Biochemist: Which surface of elongation factor 1-beta does this minibinder cover?

Structural biologist: A patch of strands and adjoining loops, mixing hydrophobic and charged side chains. All structures and binding effects here are computed, not measured, and may be mistaken.

Biochemist: The target sequence is: MSQGSVATTFKIMPDSVETDLDQLEKEIKEKIKPSKLERIPIAFGLNAIVIVKVIDEKEGELDRITEEIKSIPGVREAEITNVARSW

The 92-residue starting binder is: GLLDIDLNSENISEEDFDRYAAAVIIDFFGGYSERAARRLVRYAAELNGGFSREERRVFARWMAADPEAFRRRLRAWRRRHPDEVRRIRRDQ

Predicted starting complex, target first:
Amino acid sequence: MSQGSVATTFKIMPDSVETDLDQLEKEIKEKIKPSKLERIPIAFGLNAIVIVKVIDEKEGELDRITEEIKSIPGVREAEITNVARSW
Amino acid sequence: GLLDIDLNSENISEEDFDRYAAAVIIDFFGGYSERAARRLVRYAAELNGGFSREERRVFARWMAADPEAFRRRLRAWRRRHPDEVRRIRRDQ
């Protein structure tokens, strides 16, 4: 059982109103393998994707995962909205 | 036209965002006063629990980058909220 893991919640905003969210969710699942993924409404029928990913607290790992999320085609922004110790 | 707002600004204020979003609504749909359009923006924000600074920046860029796609989504959204849209239009 890993010591020093954090459950990190990301709010992921697509790069356009026409972004295919089904495809984006599929790529997030494949590349990031989050423990949870939800599509949430933001405004005016626009949606964001919220994920939870358990990340080791070793140096640079949180930043590496954040950059990996931002590199996925169709992602405009990924905002960390919660960090909690994972046991 | 849309208001001349710096959409690359890291710090689009809530007031400037409301003005920009309201101007987009007025430009695309007609029949909205500035007050009514602002109320629609505020109603959408309340449904989301407010808009963070990052959300305001991203939404402004979405509206500017593809106005017609945004117009289609806004039209669909209004149809899903008929009571509040009617209330806002009645009270303007």

Each variant is compared with the best design so far, the template. What does Phe59Ile do in the binder's third helix?

Structural biologist: The starting binder has no reliable placement, so Phe59's contacts are unknown. Computed binding goes up, and this becomes the template. Ile59 only grazes target Ala43 and Leu46, so the smaller side chain may help mainly by letting the helix settle.

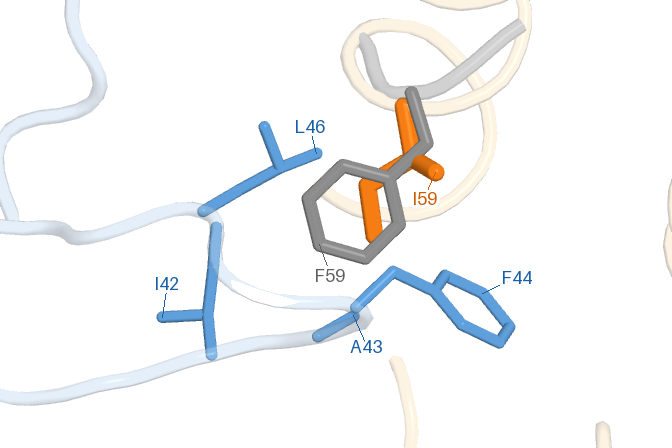
Phe59Ile, with the old side chain gray, the new one orange, and target Ile42, Ala43, Phe44 and Leu46 blue. In every panel, a dashed line is a polar contact in that particular model; the text follows the consensus of the predictions, so the two can differ.

Biochemist: What about Phe51Leu/Trp62Lys/Arg73Leu?

Structural biologist: Loop residue Phe51 rests on target Ala43. Trp62, in helix 3, covers target Met13, Pro14, Ser16, Val17, Ile42 and Leu46, while Arg73, in helix 4, hydrogen-bonds to Val17's backbone. Computed binding goes down sharply, and no dependable pose remains. Losing the broad indole could explain it, but the swaps aren't separated.

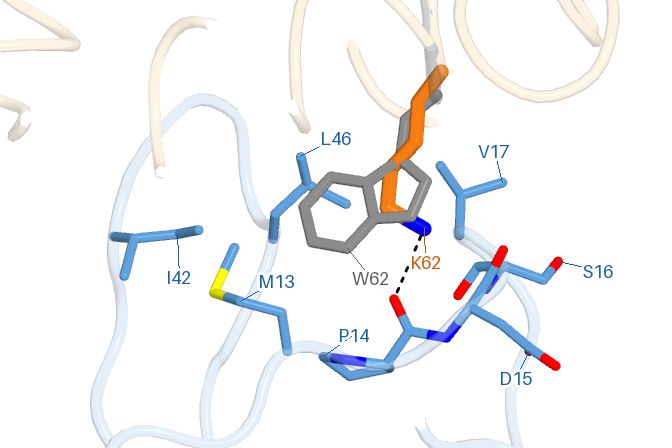
Trp62Lys beside target Met13 through Val17, Ile42 and Leu46.

Biochemist: And Asn48Asp, in helix 2?

Structural biologist: Asn48 lies against target Ile42. Computed binding drops steeply, leaving the placement uncertain. The shape hardly changes, so a charge beside that hydrophobic residue is probably the cost.

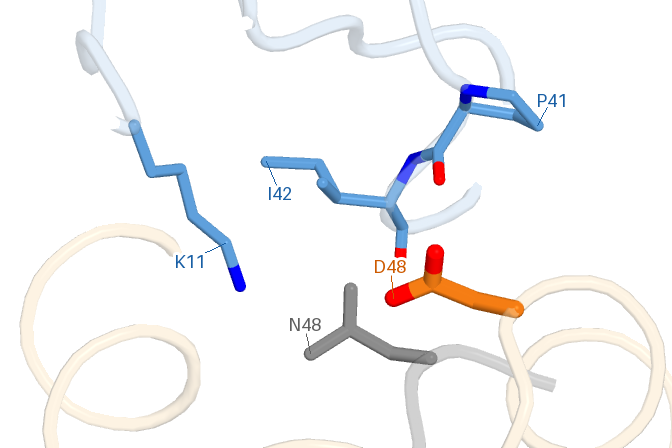
Asn48Asp with target Lys11, Pro41 and Ile42.

Biochemist: How does Ala45Val/Ala65Glu/Asp66Glu fare?

Structural biologist: These sit in helix 2, helix 3 and the following loop, none in steady contact with the target. Computed binding goes up substantially, and all three enter the template. Val45 brushes target Ile42 and Ala43, Glu65 forms a salt bridge with target Arg76, and Glu66 hydrogen-bonds to target Ser16 and Val17's backbone. Glutamate's longer reach plausibly helps, though no single swap can be credited.

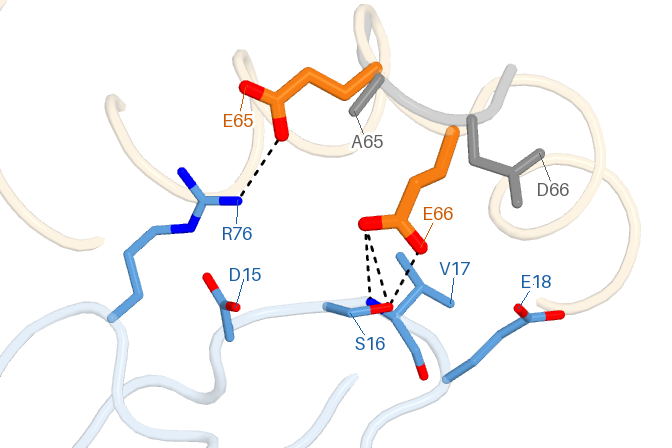
Asp66Glu and Ala65Glu with target Asp15 through Glu18 and Arg76.

Biochemist: What happens with Ser52Tyr/Trp62Ile/Glu66Asn?

Structural biologist: Loop residue Ser52 skims target Glu79, while Trp62 and Glu66 hold the target loop around Ser16. Computed binding falls a long way, with no convincing pose. Shortening both of those side chains may release that loop.

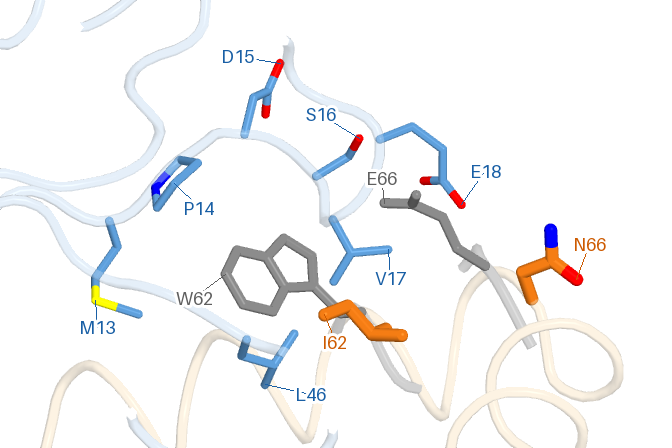
Trp62Ile and Glu66Asn with target Met13 through Glu18 and Leu46.

Biochemist: And Phe17Val/Ala44Lys/Arg61Asp?

Structural biologist: Binder Phe17, in helix 1, and Ala44, in helix 2, both touch target Phe44. Arg61, in helix 3, sits near target Arg76. Computed binding goes far down, and the docking becomes unclear. Disturbing the nonpolar surroundings of Phe44 is one possible cause.

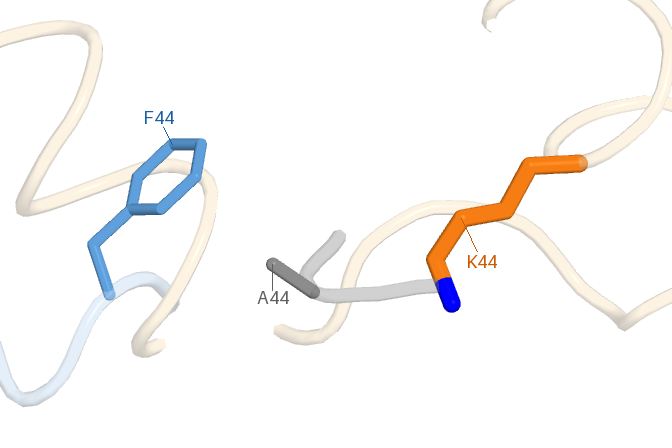
Ala44Lys overlaid on the template's pose, beside target Phe44.

Biochemist: What does Ala44Tyr do alone?

Structural biologist: It replaces the methyl group against target Phe44. Computed binding again drops heavily, without a trustworthy pose. There is probably too little room for a rigid ring.

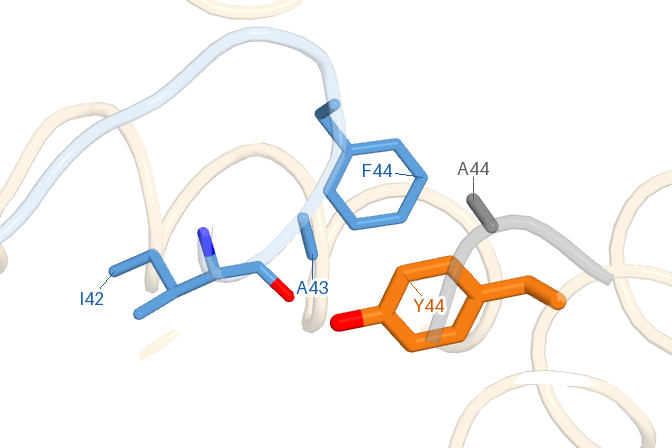
Ala44Tyr overlaid on the template's pose, with target Ile42, Ala43 and Phe44.

Biochemist: And Arg61Glu?

Structural biologist: Arg61's positive charge lies close to that of target Arg76. Reversing it sends computed binding sharply down, and the binder has no settled position. The contacts don't explain this, since removing a repulsion would be expected to help.

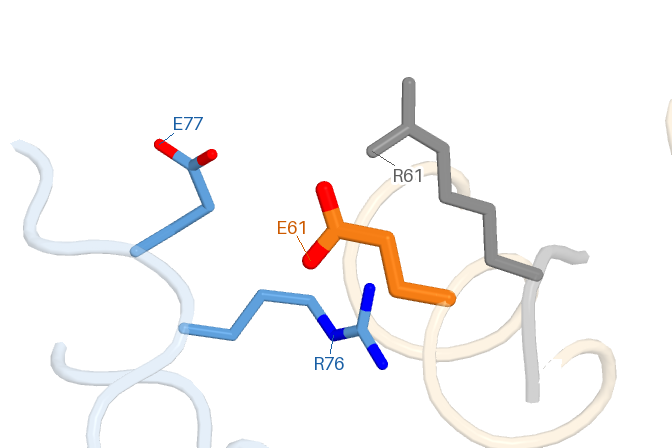
Arg61Glu overlaid on the template's pose, near target Arg76 and Glu77.

Biochemist: What about Trp62Gly?

Structural biologist: Trp62 spans target Met13, Pro14, Ser16, Val17 and Leu46, and in this template hydrogen-bonds to Asp15's backbone. Computed binding plunges, and no clear pose survives. This isolates position 62: glycine likely forfeits both the packing and the hydrogen bond, and may loosen the helix.

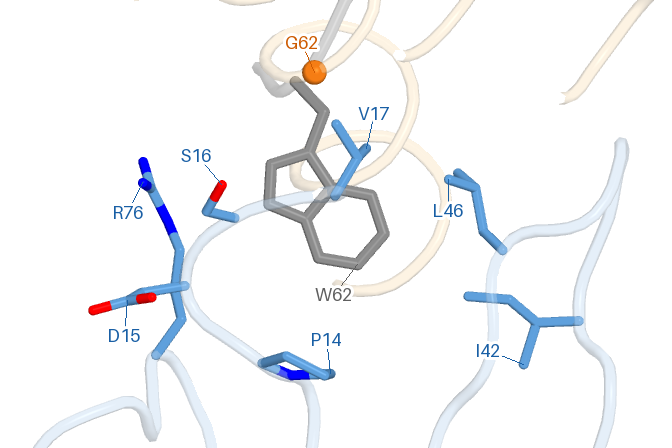
Trp62Gly with target Pro14 through Val17, Ile42, Leu46 and Arg76.

Biochemist: How does Glu66Arg compare?

Structural biologist: Glu66 hydrogen-bonds to target Ser16 and Val17's backbone. Computed binding goes down by a large margin. Arg66 still touches Val17, but both bonds disappear, suggesting that this site needs an acceptor, which arginine's side chain cannot supply.

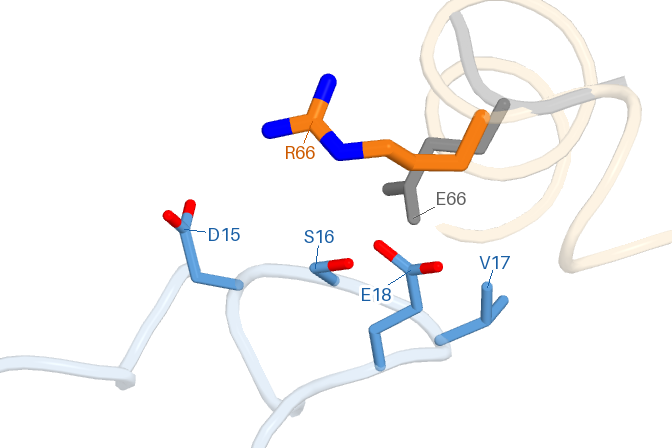
Glu66Arg beside target Asp15, Ser16, Val17 and Glu18.

Biochemist: And Ala44Met/Val45Ile/Trp77Leu?

Structural biologist: Ala44 and helix 4's Trp77 contact target Phe44, and Val45 lightly meets target Ile42 and Ala43. Computed binding goes down, though less severely. All three new residues lie against Phe44, so the fit around that ring may matter more than simply touching it.

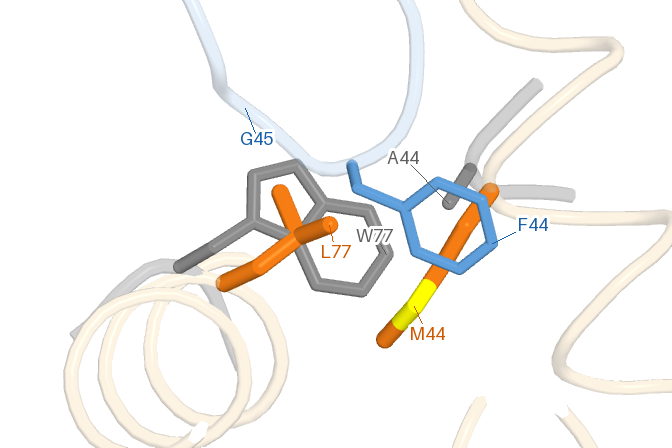
Ala44Met and Trp77Leu with target Phe44 and Gly45.

Biochemist: What does Glu66Leu do?

Structural biologist: It removes the carboxylate bonded to target Ser16 and Val17. Computed binding falls steeply, with no reliable placement. Leucine's side chain cannot accept hydrogen bonds either, which supports the same reading as arginine.

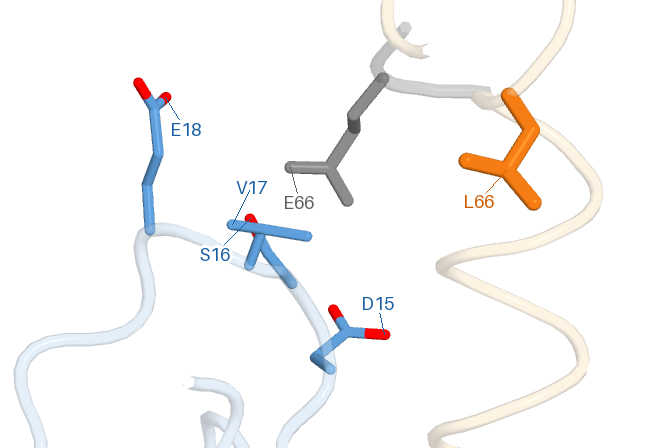
Glu66Leu overlaid on the template's pose, with target Asp15 through Glu18.

Biochemist: And Tyr32Trp/Trp62Gly/Pro82Arg?

Structural biologist: Tyr32, in a loop, and Pro82, in helix 5, make no lasting target contact, whereas Trp62 covers the target's Met13 to Val17 stretch. Computed binding goes far down, and the pose is undefined. Trp62Gly did that alone, so we learn little about the other swaps.

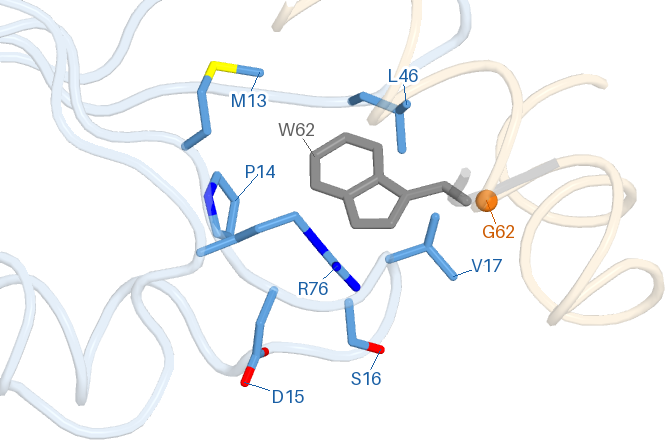
Trp62Gly with target Met13 through Val17, Leu46 and Arg76.

Biochemist: What about Phe51Leu by itself?

Structural biologist: Phe51 sits against target Ala43. Computed binding goes up, and the swap joins the template. Leu51 contacts target Ile42 instead, and binder Val41 now meets target Phe44. Perhaps the smaller side chain allows closer seating. The earlier loss with Phe51Leu/Trp62Lys/Arg73Leu therefore probably comes from one or both of the other swaps.

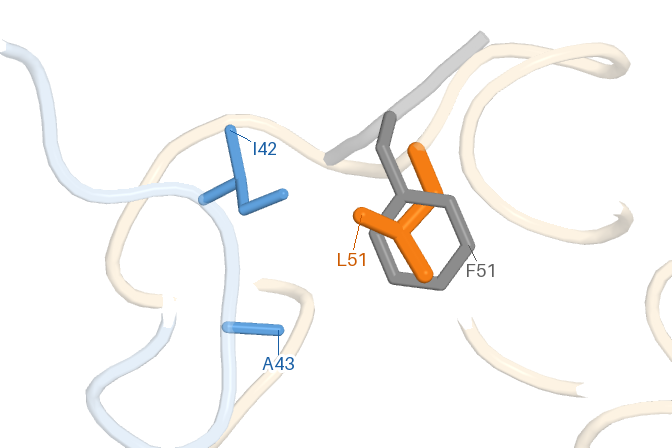
Phe51Leu beside target Ile42 and Ala43.

Biochemist: And Arg57Lys, in helix 3?

Structural biologist: Arg57 forms a salt bridge with target Glu77. Computed binding is essentially unchanged, so the template keeps arginine. Lys57 finds no steady partner on the target, suggesting that the bridge contributes little.

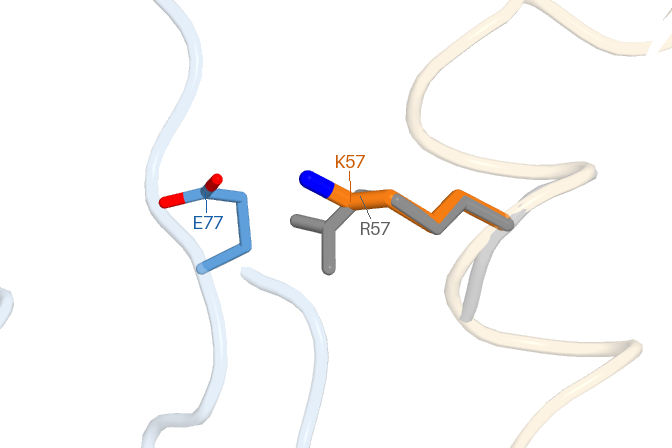
Arg57Lys with target Glu77.

Biochemist: How does Glu54His/Trp62Ala/Leu74Trp fare?

Structural biologist: Glu54, in helix 3, touches target Glu79 near the similarly charged Glu77. Trp62 covers target Met13 through Val17 and Leu46, and Leu74, in helix 4, contacts target Phe44. Computed binding drops sharply. His54 and Trp74 still touch Glu79 and Phe44 respectively, but Ala62 only just reaches Val17. Losing Trp62 is the likeliest cause, though the others may contribute.

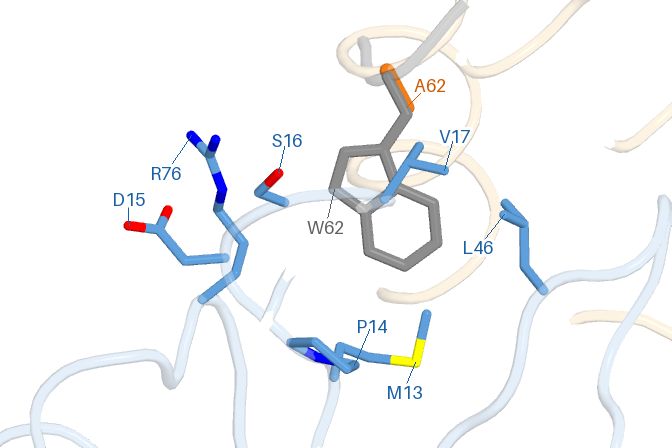
Trp62Ala with target Met13 through Val17, Leu46 and Arg76.

Biochemist: Which design ranks highest overall?

Structural biologist: The one carrying Ala45Val/Phe51Leu/Phe59Ile/Ala65Glu/Asp66Glu, with computed binding far above the start and a confidently modelled interface. Its sequence is: GLLDIDLNSENISEEDFDRYAAAVIIDFFGGYSERAARRLVRYAVELNGGLSREERRVIARWMAEEPEAFRRRLRAWRRRHPDEVRRIRRDQ

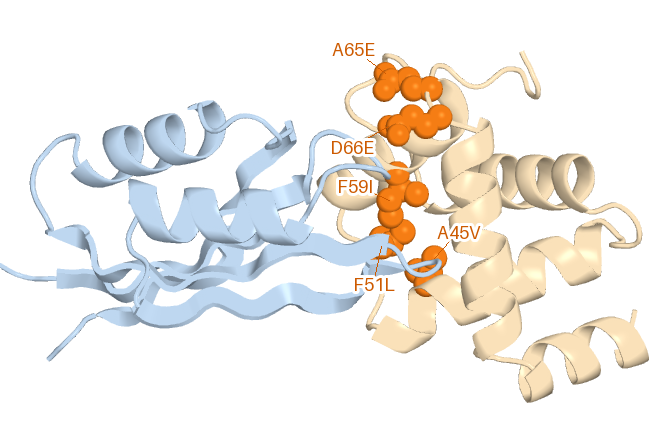
The whole final complex, with the target pale blue, the binder pale orange and side chains that differ from the start as orange spheres.

Biochemist: So what does this target want from a binder?

Structural biologist: The predictions favor a hold on two target loops. Around target Ser16 and Val17, they favor tryptophan at binder position 62 for broad packing and glutamate at 66 for hydrogen bonding. Around target Phe44, they favor a fitted hydrophobic pocket, here formed by binder Phe17, Val41, Phe70, Leu74, Trp77 and a small Ala44. Beside target Ile42, aliphatic Leu51 and Ile59 rank above phenylalanines, and neutral Asn48 above aspartate. Binder Glu65 pairs with target Arg76, though its separate value is untested, while the bridge from binder Arg57 seems dispensable.

The predictions argue against shrinking Trp62, putting arginine or leucine at 66, crowding 44 with a ring, or placing an acid at 48 or 61, even though the target's nearby Arg76 seems to invite one at 61.